Scientist: The target is a bacterial protein, the DNA-binding domain of a 6-O-methylguanine DNA methyltransferase, from a family known for repairing alkylated guanine in DNA. The binder is an antibody Fv, one heavy and one light variable domain, with each chain numbered straight through from its first residue.
Target sequence: MTFFEQVYALVARIPEGRVATYGQLAAMLGRPRGARTVGFAMRRCPEALPWQRVVRADGRIAGGQADLRRAVLAREGVPFLPDGRVDVGACRWTG
Starting antibody, heavy then light: VH: QVQLQQPGAELVKPGASVKLSCKASGYDIKYYGMNWVKQRPGQGLEWIGNVDPFEGKINYNEKFKNKATLTVDTSSSTAYMQLSSLTSDDSAFYYCVRSHLFRFDYWGQGTLVTVSA VL: EIVMTQAAPSVPVTPGESVSISCRSSKSLLDKFGNIFLNWFLQRPGQSPQLLIYRVSNRYSGVPDRFSGSGSETAFTLRTSRVEAEDVGVYYCMQMTELPLTFGSGTKLELK

In silico complex, binder last:
Amino acid sequence: MTFFEQVYALVARIPEGRVATYGQLAAMLGRPRGARTVGFAMRRCPEALPWQRVVRADGRIAGGQADLRRAVLAREGVPFLPDGRVDVGACRWTG
Amino acid sequence: QVQLQQPGAELVKPGASVKLSCKASGYDIKYYGMNWVKQRPGQGLEWIGNVDPFEGKINYNEKFKNKATLTVDTSSSTAYMQLSSLTSDDSAFYYCVRSHLFRFDYWGQGTLVTVSA
Amino acid sequence: EIVMTQAAPSVPVTPGESVSISCRSSKSLLDKFGNIFLNWFLQRPGQSPQLLIYRVSNRYSGVPDRFSGSGSETAFTLRTSRVEAEDVGVYYCMQMTELPLTFGSGTKLELK
């Protein structure tokens, strides 16, 4: 299967209220330096998949859909730091 | 409107090689897997292999690793499969197939390869 | 290599009948992430295969709702209620859980 398909299979498994980082997904697929490639895959992630649950390691939410992503994650019970970043340490998917 | 265009037929001699083409349109070939499937007339389906065009990774079915060579030219949106050392056992329909989300969602019409002396 | 077995090579049917087509795998198709990538295709006479069902039970876009899929781990069933003339052809299961990708031998649905 393609690397993009492998990324999407993992994304589909991230539970509600949990997040995974780009680097985490890359490492789970045997590509510990592949976070950028995971990023390319996520730009093309199907809308039906929980794409909002994949975040930067620092928990920042940026880009053209940042407000939507924050709102969806908040409804899922994802915790946020006082400065508005996702509290990745509190909700990271353990695989 | 995703389409995979394949030539309808190829007539080749035993021992020769043939390079089959699959022209993709309606999507960016770089981001989707390209697979090849063999079907002898009136018979079942066999997966030959695939290419991940983004990373250039190729996977072959062991049965075909010494028969088929898979390539993709992303600039022309065309996938290729070369079949070598042709015998009558290679006479079949050959399909290119796009994979997406662990689905074979779009199939070419197939190329009928006929190996005849 | 995972062997996919479709025990019935053909099934004769009368229009309006319900029919089930079985497929078995030689090992579990459940991957380490809990997914089962079992697909069903229909190949009508003179045509390329077309996708009907993916991930065991999900109908592909445009597929009539009389088609349904079910199963678990090693045993899978495609069912079509109220068979129509356009349903004639050969049905294949395929696994995408591990390489090499493998198809069942096919089950031909024929009108009596």
Where on the target does it sit?

Colleague: On the target's first helix and the loops beside it. The surface is mostly greasy, with Met1, Phe3, Phe4, Leu10, Phe40 and Pro46, but it also carries charge: Glu5, Arg13, Arg31 and Arg44. Heavy Phe54 lies against Phe4, Thr37 and Phe40, heavy Phe102 against Met1, Glu5 and Ala9, and light Phe33 against Leu10. Poses and verdicts alike are computed, resting on how a structure prediction model judges the interface, and nothing here is measured.

Scientist: Take the mutant with proline in place of heavy Leu101 and arginine in place of light Leu99. Does it bind the target more or less avidly?

Colleague: Less avidly, the model predicts, so the starting design remains the incumbent. Heavy Leu101, in the third heavy loop, covers the target's Tyr8 and Pro46, and its backbone hydrogen-bonds to Glu5. Light Leu99, in the third light loop, only grazes Met1. The mutant's pose is too uncertain to show new contacts. Proline is smaller than leucine and may cover that patch less well, though the arginine could matter too.

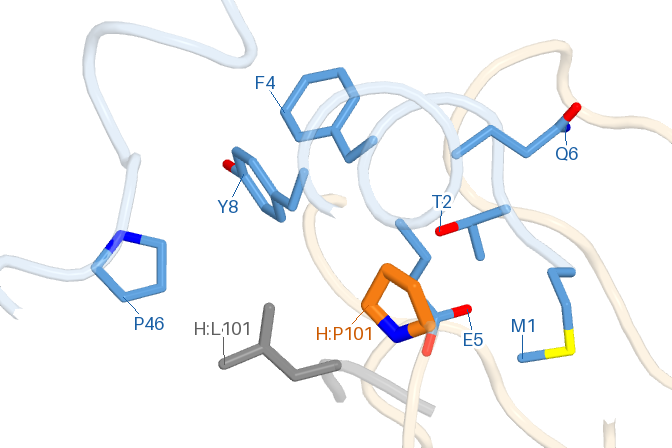
Proline (orange) in place of heavy Leu101 (gray), laid onto the earlier pose, with target residues including Glu5, Tyr8 and Pro46 in blue. Throughout, dashed lines are the polar contacts of just the one model drawn; the discussion ignores those that don't recur across predictions.

Scientist: Next, three mutations in the heavy chain: tyrosine in place of Phe54, tryptophan in place of Leu101 and leucine in place of Phe102. Is binding preserved?

Colleague: No, it's predicted to be reduced. Phe54, in the second heavy loop, sits among the target's Phe4, Thr37 and Phe40. Phe102 touches Met1, Glu5 and Ala9, and its backbone hydrogen-bonds to Glu5. All three replacements are still largely greasy, so lost greasiness is a poor explanation. Tryptophan's extra bulk at 101 may be hard to fit, but the model settles on no dependable arrangement.

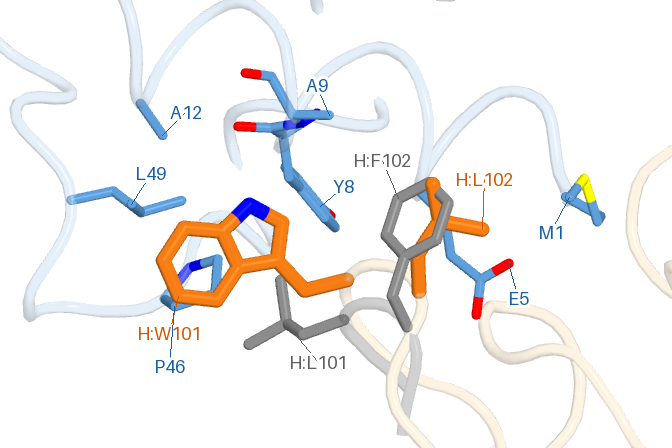
Heavy Trp101 and Leu102 in place of Leu101 and Phe102, near the target's Met1, Glu5, Tyr8 and Pro46.

Scientist: Now the light chain: serine in place of Gly34, valine in place of Leu99 and lysine in place of Leu101. Is it correct to say this mutant outperforms the incumbent?

Colleague: Incorrect; it's predicted to underperform. Gly34, in the first light loop, lightly touches the target's Arg13, while Leu99 brushes Met1 and Leu101 rests firmly on it. Lysine swaps a greasy side chain for a charged one beside Met1, a plausible cost. The new contacts can't be read with confidence, and the three mutations aren't separated.

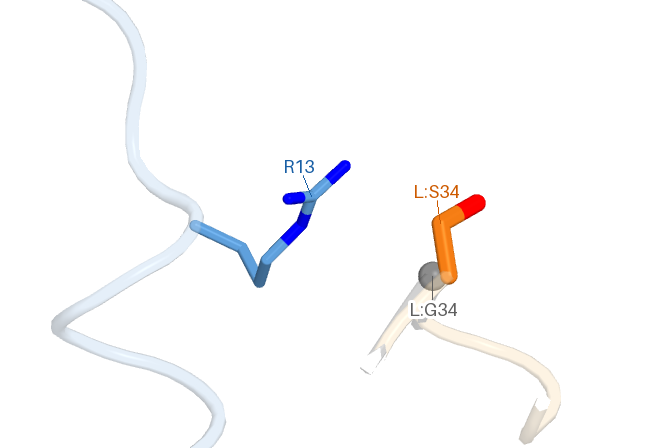
Serine in place of light Gly34, laid onto the earlier pose, with the target's Arg13.

Scientist: What about glycine in place of heavy Phe102 with aspartate in place of light Asn35? More avid or less?

Colleague: Less, by prediction. Glycine has no side chain to replace the phenylalanine that covers Met1, Glu5 and Ala9, and that loss of bulk probably hurts. Light Asn35, in the first light loop, makes only slight contact with the target's Ala9 and Arg13. No reliable pose shows what aspartate does there.

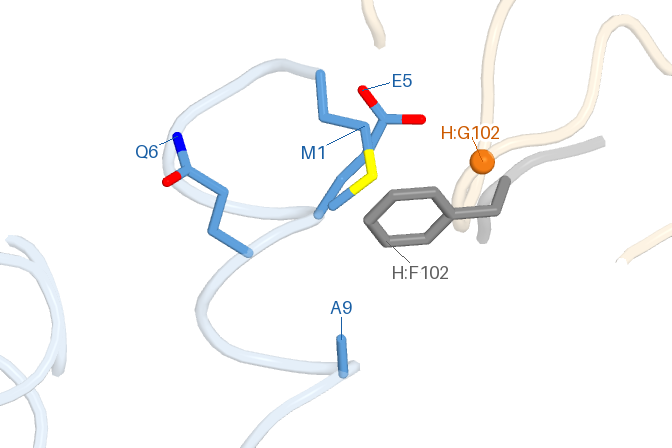
Glycine in place of heavy Phe102, with the target's Met1, Glu5, Gln6 and Ala9.

Scientist: Does binding survive threonine in place of heavy Ser99 and asparagine in place of light Leu99?

Colleague: Not fully; the mutant is predicted to bind worse than the incumbent. Both positions are in third loops and start with light contacts, heavy Ser99 to the target's Met1 and Glu5, light Leu99 to Met1. Asparagine is polar where leucine is greasy, which may suit Met1 less. With the pose unclear, the contacts don't settle which mutation matters.

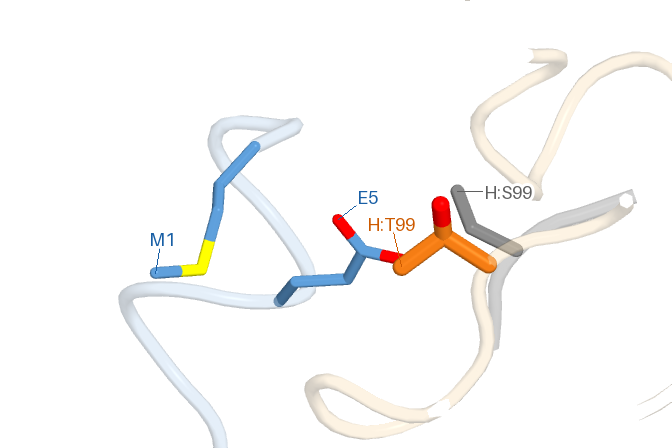
Threonine in place of heavy Ser99, beside the target's Met1 and Glu5.

Scientist: Consider valine in place of heavy Phe54, alanine in place of heavy Phe102 and tryptophan in place of light Gly34. Does this one outperform the incumbent?

Colleague: It doesn't; the prediction puts it behind. Both heavy mutations shrink an aromatic side chain: Phe54 against the target's Phe4, Thr37 and Phe40, and Phe102 against Met1, Glu5 and Ala9. Less greasy surface is the likely problem. Tryptophan near Arg13 adds bulk, but its own effect can't be told apart.

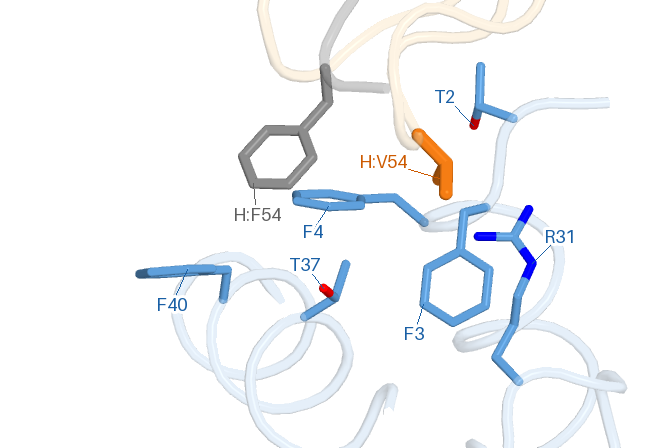
Valine in place of heavy Phe54, laid onto the earlier pose, with target residues including Phe4, Thr37 and Phe40.

Scientist: And arginine twice in the heavy chain, in place of Tyr32 and of Phe102: more or less avid?

Colleague: Less avid, the model expects. Tyr32, in the first heavy loop, just reaches the target's Thr2 and Arg44, so arginine there brings like charges near each other. At 102, a charged chain replaces a greasy one beside Met1 and Ala9. Added positive charge is a reasonable suspect at either position, but no trustworthy pose backs it up.

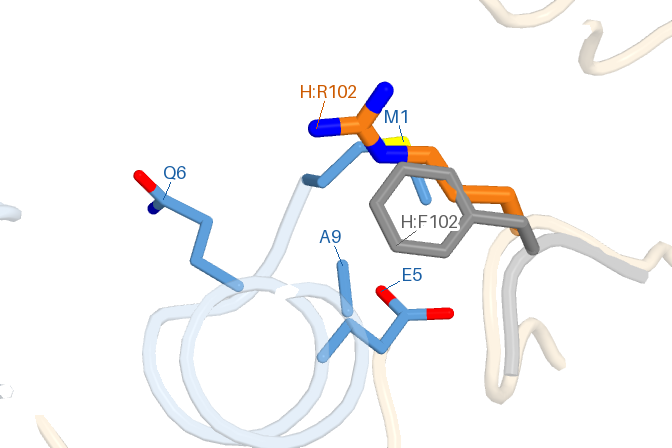
Arginine in place of heavy Phe102, laid onto the earlier pose, with the target's Met1, Glu5, Gln6 and Ala9.

Scientist: Suppose heavy Phe54 is left alone, and only tryptophan in place of heavy Leu101 and leucine in place of heavy Phe102 are made. Is binding preserved?

Colleague: No, a reduction is predicted again. That is useful, because this pair falls short of the same incumbent even without tyrosine at 54. The original side chains cover Tyr8 and Pro46 from 101, and Met1 and Ala9 from 102. The pair changes the sizes of two neighbours at once, which may upset the fit, but neither is tested alone.

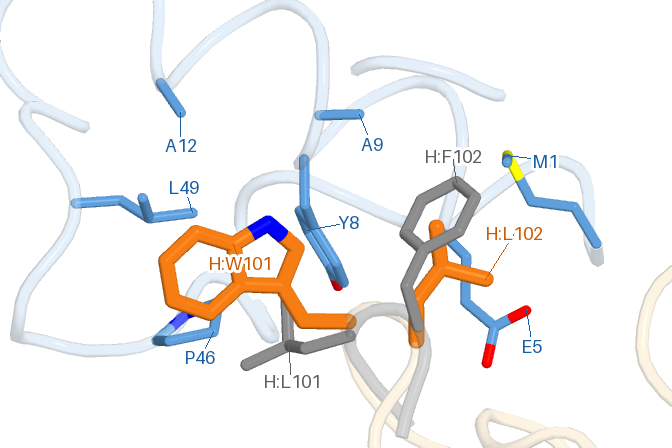
Heavy Trp101 and Leu102 in place of Leu101 and Phe102, with target residues including Met1, Glu5, Tyr8 and Pro46.

Scientist: Then tyrosine in place of heavy Phe54, this time with tryptophan in place of light Leu101. Is this mutant better than the incumbent?

Colleague: No; it's predicted to be worse. Tyrosine keeps the aromatic ring but adds a polar hydroxyl in the greasy setting of the target's Phe4 and Phe40, which may carry a cost. Light Leu101 rests on Met1, and tryptophan is much larger. The model gives no firm view of either new side chain.

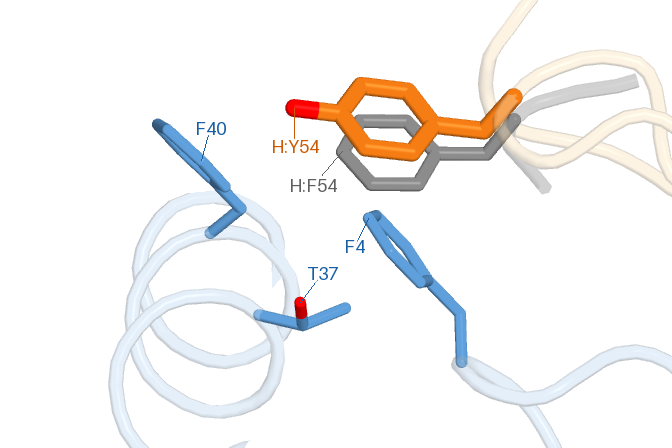
Tyrosine in place of heavy Phe54, laid onto the earlier pose, with the target's Phe4, Thr37 and Phe40.

Scientist: Here is a different set: glutamate in place of heavy Lys57, tyrosine in place of light Gly34 and glutamine in place of light Glu98. More avid or less?

Colleague: More avid, and by a large margin, in the model's prediction. This mutant becomes the incumbent. Lys57, in the second heavy loop, has no steady contact; Glu57 comes just within reach of the target's Arg31, and opposite charges there may help. Tyr34 still only skims Arg13, and residue 98 has no steady contact before or after. Elsewhere, heavy Ser99 gains a hydrogen bond to Glu5 while the His100 backbone loses one. These small shifts don't account for so large a gain, and the credit can't be divided.

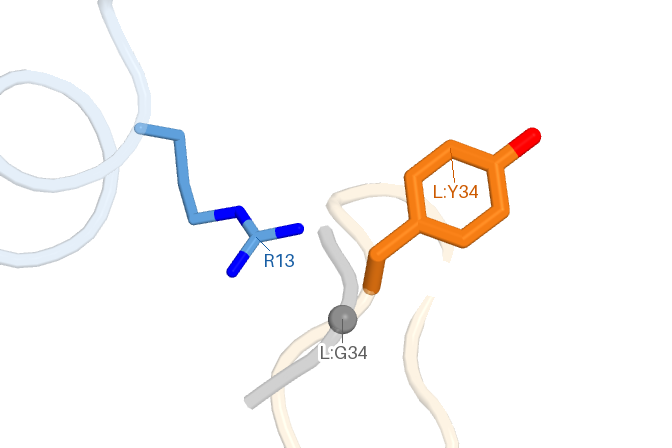
Tyrosine in place of light Gly34, near the target's Arg13.

Scientist: On that background, try asparagine in place of heavy Tyr31, glutamate in place of heavy Arg103 and glutamate in place of light Asn35. Is binding preserved?

Colleague: No, it's predicted to be greatly reduced, so the incumbent stands. Tyr31, in the first heavy loop, lies on the target's Phe4 and Arg44, and asparagine gives up its aromatic ring. Arg103 weakly touches Glu5, where glutamate would bring two negative charges together. Light Asn35 now rests on Arg13. Any of these could contribute, and the pose is too doubtful to say which.

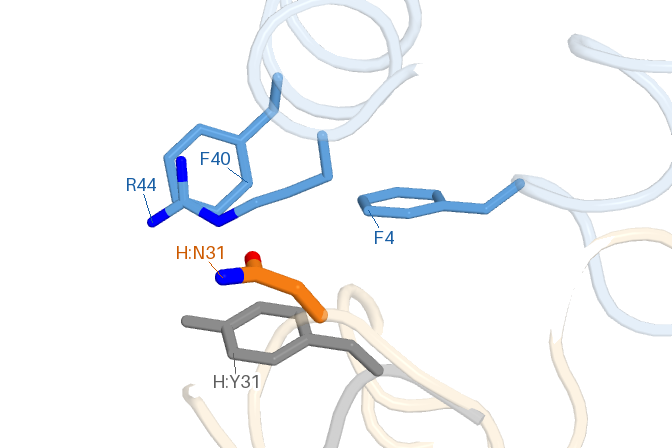
Asparagine in place of heavy Tyr31, with the target's Phe4, Phe40 and Arg44.

Scientist: What about methionine at two places, for heavy Phe102 and for light Tyr34? Does that outperform the incumbent?

Colleague: Correct; it's predicted to be better, and it takes over as the incumbent. Met102 keeps the contacts with the target's Met1, Glu5 and Gln6 and the backbone hydrogen bond to Glu5, but gives up Ala9. Methionine is still long and greasy, which may be why the site tolerates it. Light Met34 touches Arg13 as faintly as tyrosine does, and the heavy Leu101 backbone loses its hydrogen bond to Glu5. On contacts alone, the improvement is unexplained.

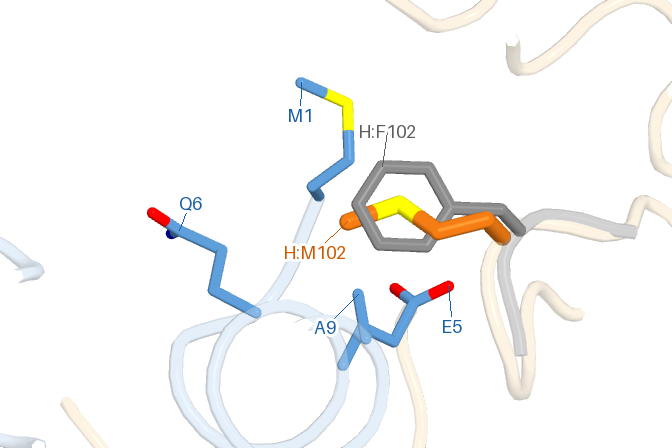
Methionine in place of heavy Phe102, with the target's Met1, Glu5, Gln6 and Ala9.

Scientist: Now two acidic mutations in the light chain: aspartate in place of Phe33 and glutamate in place of Asn35. More or less avid?

Colleague: Far less avid, according to the model. Phe33 sits on the target's Leu10 and Met28, and its backbone hydrogen-bonds to Arg13. Asn35 lies on Arg13, and its side chain hydrogen-bonds to the backbone of Ala9. Placing a charge where Phe33 meets greasy residues is the likeliest trouble. Nearby Arg13 evidently doesn't make up for it.

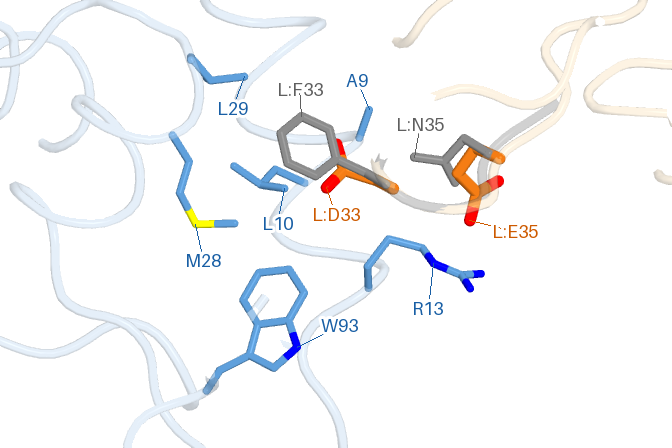
Light Asp33 and Glu35 in place of Phe33 and Asn35, laid onto the earlier pose, with target residues including Ala9, Leu10, Arg13 and Met28.

Scientist: Try aspartate in place of heavy Gly33, histidine in place of heavy Asn50 and threonine in place of light Asn35. Does binding hold?

Colleague: It doesn't; a large drop is predicted. The antibody also settles in a different pose. Heavy Asp33 ends up close to the target's Asp67, an unfavourable pairing of like charges, where Gly33 had lightly touched Thr2 and Glu5. Heavy His50 loses the slight contact with Met1. Light Thr35 leaves Ala9 and Arg13 and instead contacts and hydrogen-bonds to Arg75. The shift can't be pinned on one mutation.

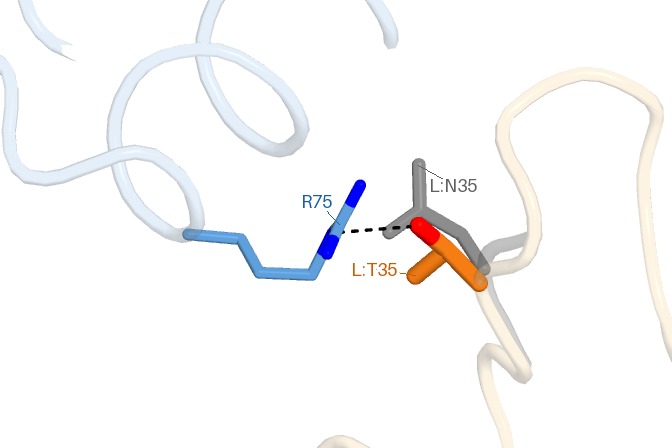
Threonine in place of light Asn35, the old binder laid onto the new pose, with the target's Arg75.

Scientist: And arginine in place of light Phe33 with glutamine in place of light Leu101: better than the incumbent?

Colleague: No, it's predicted to be far worse. Arginine puts a charge where phenylalanine covers the target's Leu10 and Met28, and close to positively charged Arg13. In the incumbent, light Leu101 no longer has a steady contact, so position 33 is the likelier source, though that remains an inference.

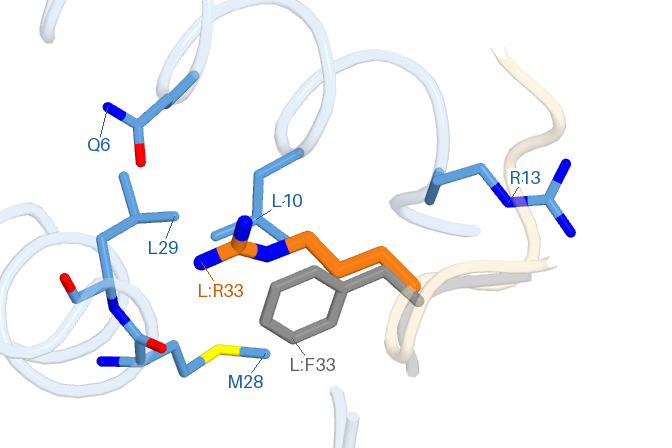
Arginine in place of light Phe33, laid onto the earlier pose, with target residues including Leu10, Arg13 and Met28.

Scientist: One more pair in the second heavy loop: asparagine in place of Asp52 and glutamine in place of Glu57. More or less avid?

Colleague: Much less avid, by prediction, and the incumbent is unchanged. Asp52 touches the target's Thr2, and its side chain hydrogen-bonds to the backbone of Phe3. Glu57 now forms a salt bridge with Arg31. Both replacements are similar in size but uncharged, so lost negative charge is the natural suspect. The two aren't tested apart.

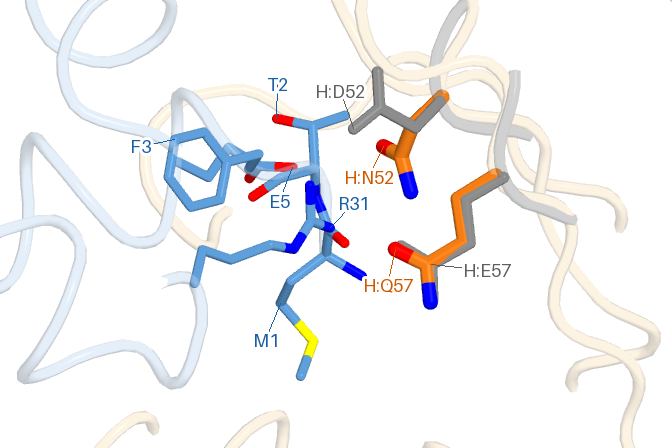
Heavy Asn52 and Gln57 in place of Asp52 and Glu57, laid onto the earlier pose, with target residues including Thr2, Phe3 and Arg31.

Scientist: Where does that leave the design?

Colleague: The best is the double-methionine mutant. Relative to the start it carries heavy Glu57 and Met102 and light Met34 and Gln98. It is predicted to bind far better than the start, with moderate confidence in its modelled interface.
Best design, heavy then light: VH: QVQLQQPGAELVKPGASVKLSCKASGYDIKYYGMNWVKQRPGQGLEWIGNVDPFEGEINYNEKFKNKATLTVDTSSSTAYMQLSSLTSDDSAFYYCVRSHLMRFDYWGQGTLVTVSA VL: EIVMTQAAPSVPVTPGESVSISCRSSKSLLDKFMNIFLNWFLQRPGQSPQLLIYRVSNRYSGVPDRFSGSGSETAFTLRTSRVEAEDVGVYYCMQMTQLPLTFGSGTKLELK

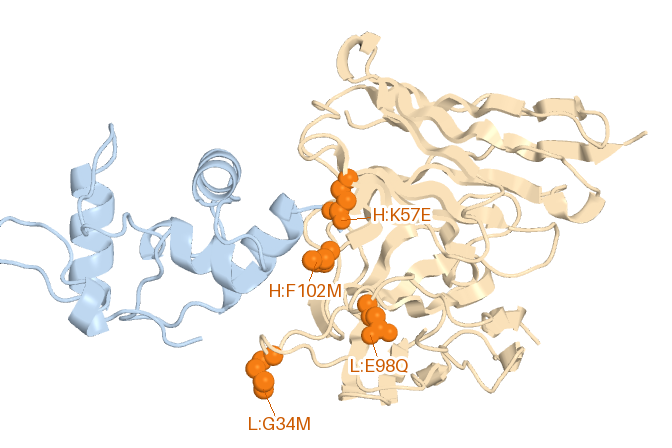
The whole complex, target in pale blue and antibody in pale orange, with side chains that differ from the start as orange spheres.

Scientist: So what does this target want from a binder?

Colleague: The predictions favor greasy side chains over its greasy helix and loops, with acids placed by Arg31. In the heavy chain, keep Phe54 against Phe4, Thr37 and Phe40; valine and tyrosine both appear only in weaker mutants. Keep Leu101 on Tyr8 and Pro46, since proline and tryptophan fare no better. Position 102 calls for a long, greasy side chain: phenylalanine serves, and methionine sits in the best design, while glycine, alanine and arginine all go with losses. Leucine does too, but only ever beside Trp101, so it isn't fairly judged.

Scientist: And the charged and polar positions?

Colleague: Keep heavy Asp52 by Thr2 and Phe3, and Glu55 and Glu57 facing Arg31. In the light chain, keep Phe33 on Leu10 and Met28 and avoid a charge of either sign there. Keep Asn35 too: aspartate, glutamate and threonine all appear in weaker mutants, even though an acid beside Arg13 looks sensible on paper. Light 34 is less clear, with tyrosine and methionine in improved mutants, serine and tryptophan in weaker ones, and little contact in any readable pose. Since every mutation comes with at least one other, these are leanings for single positions, not proofs.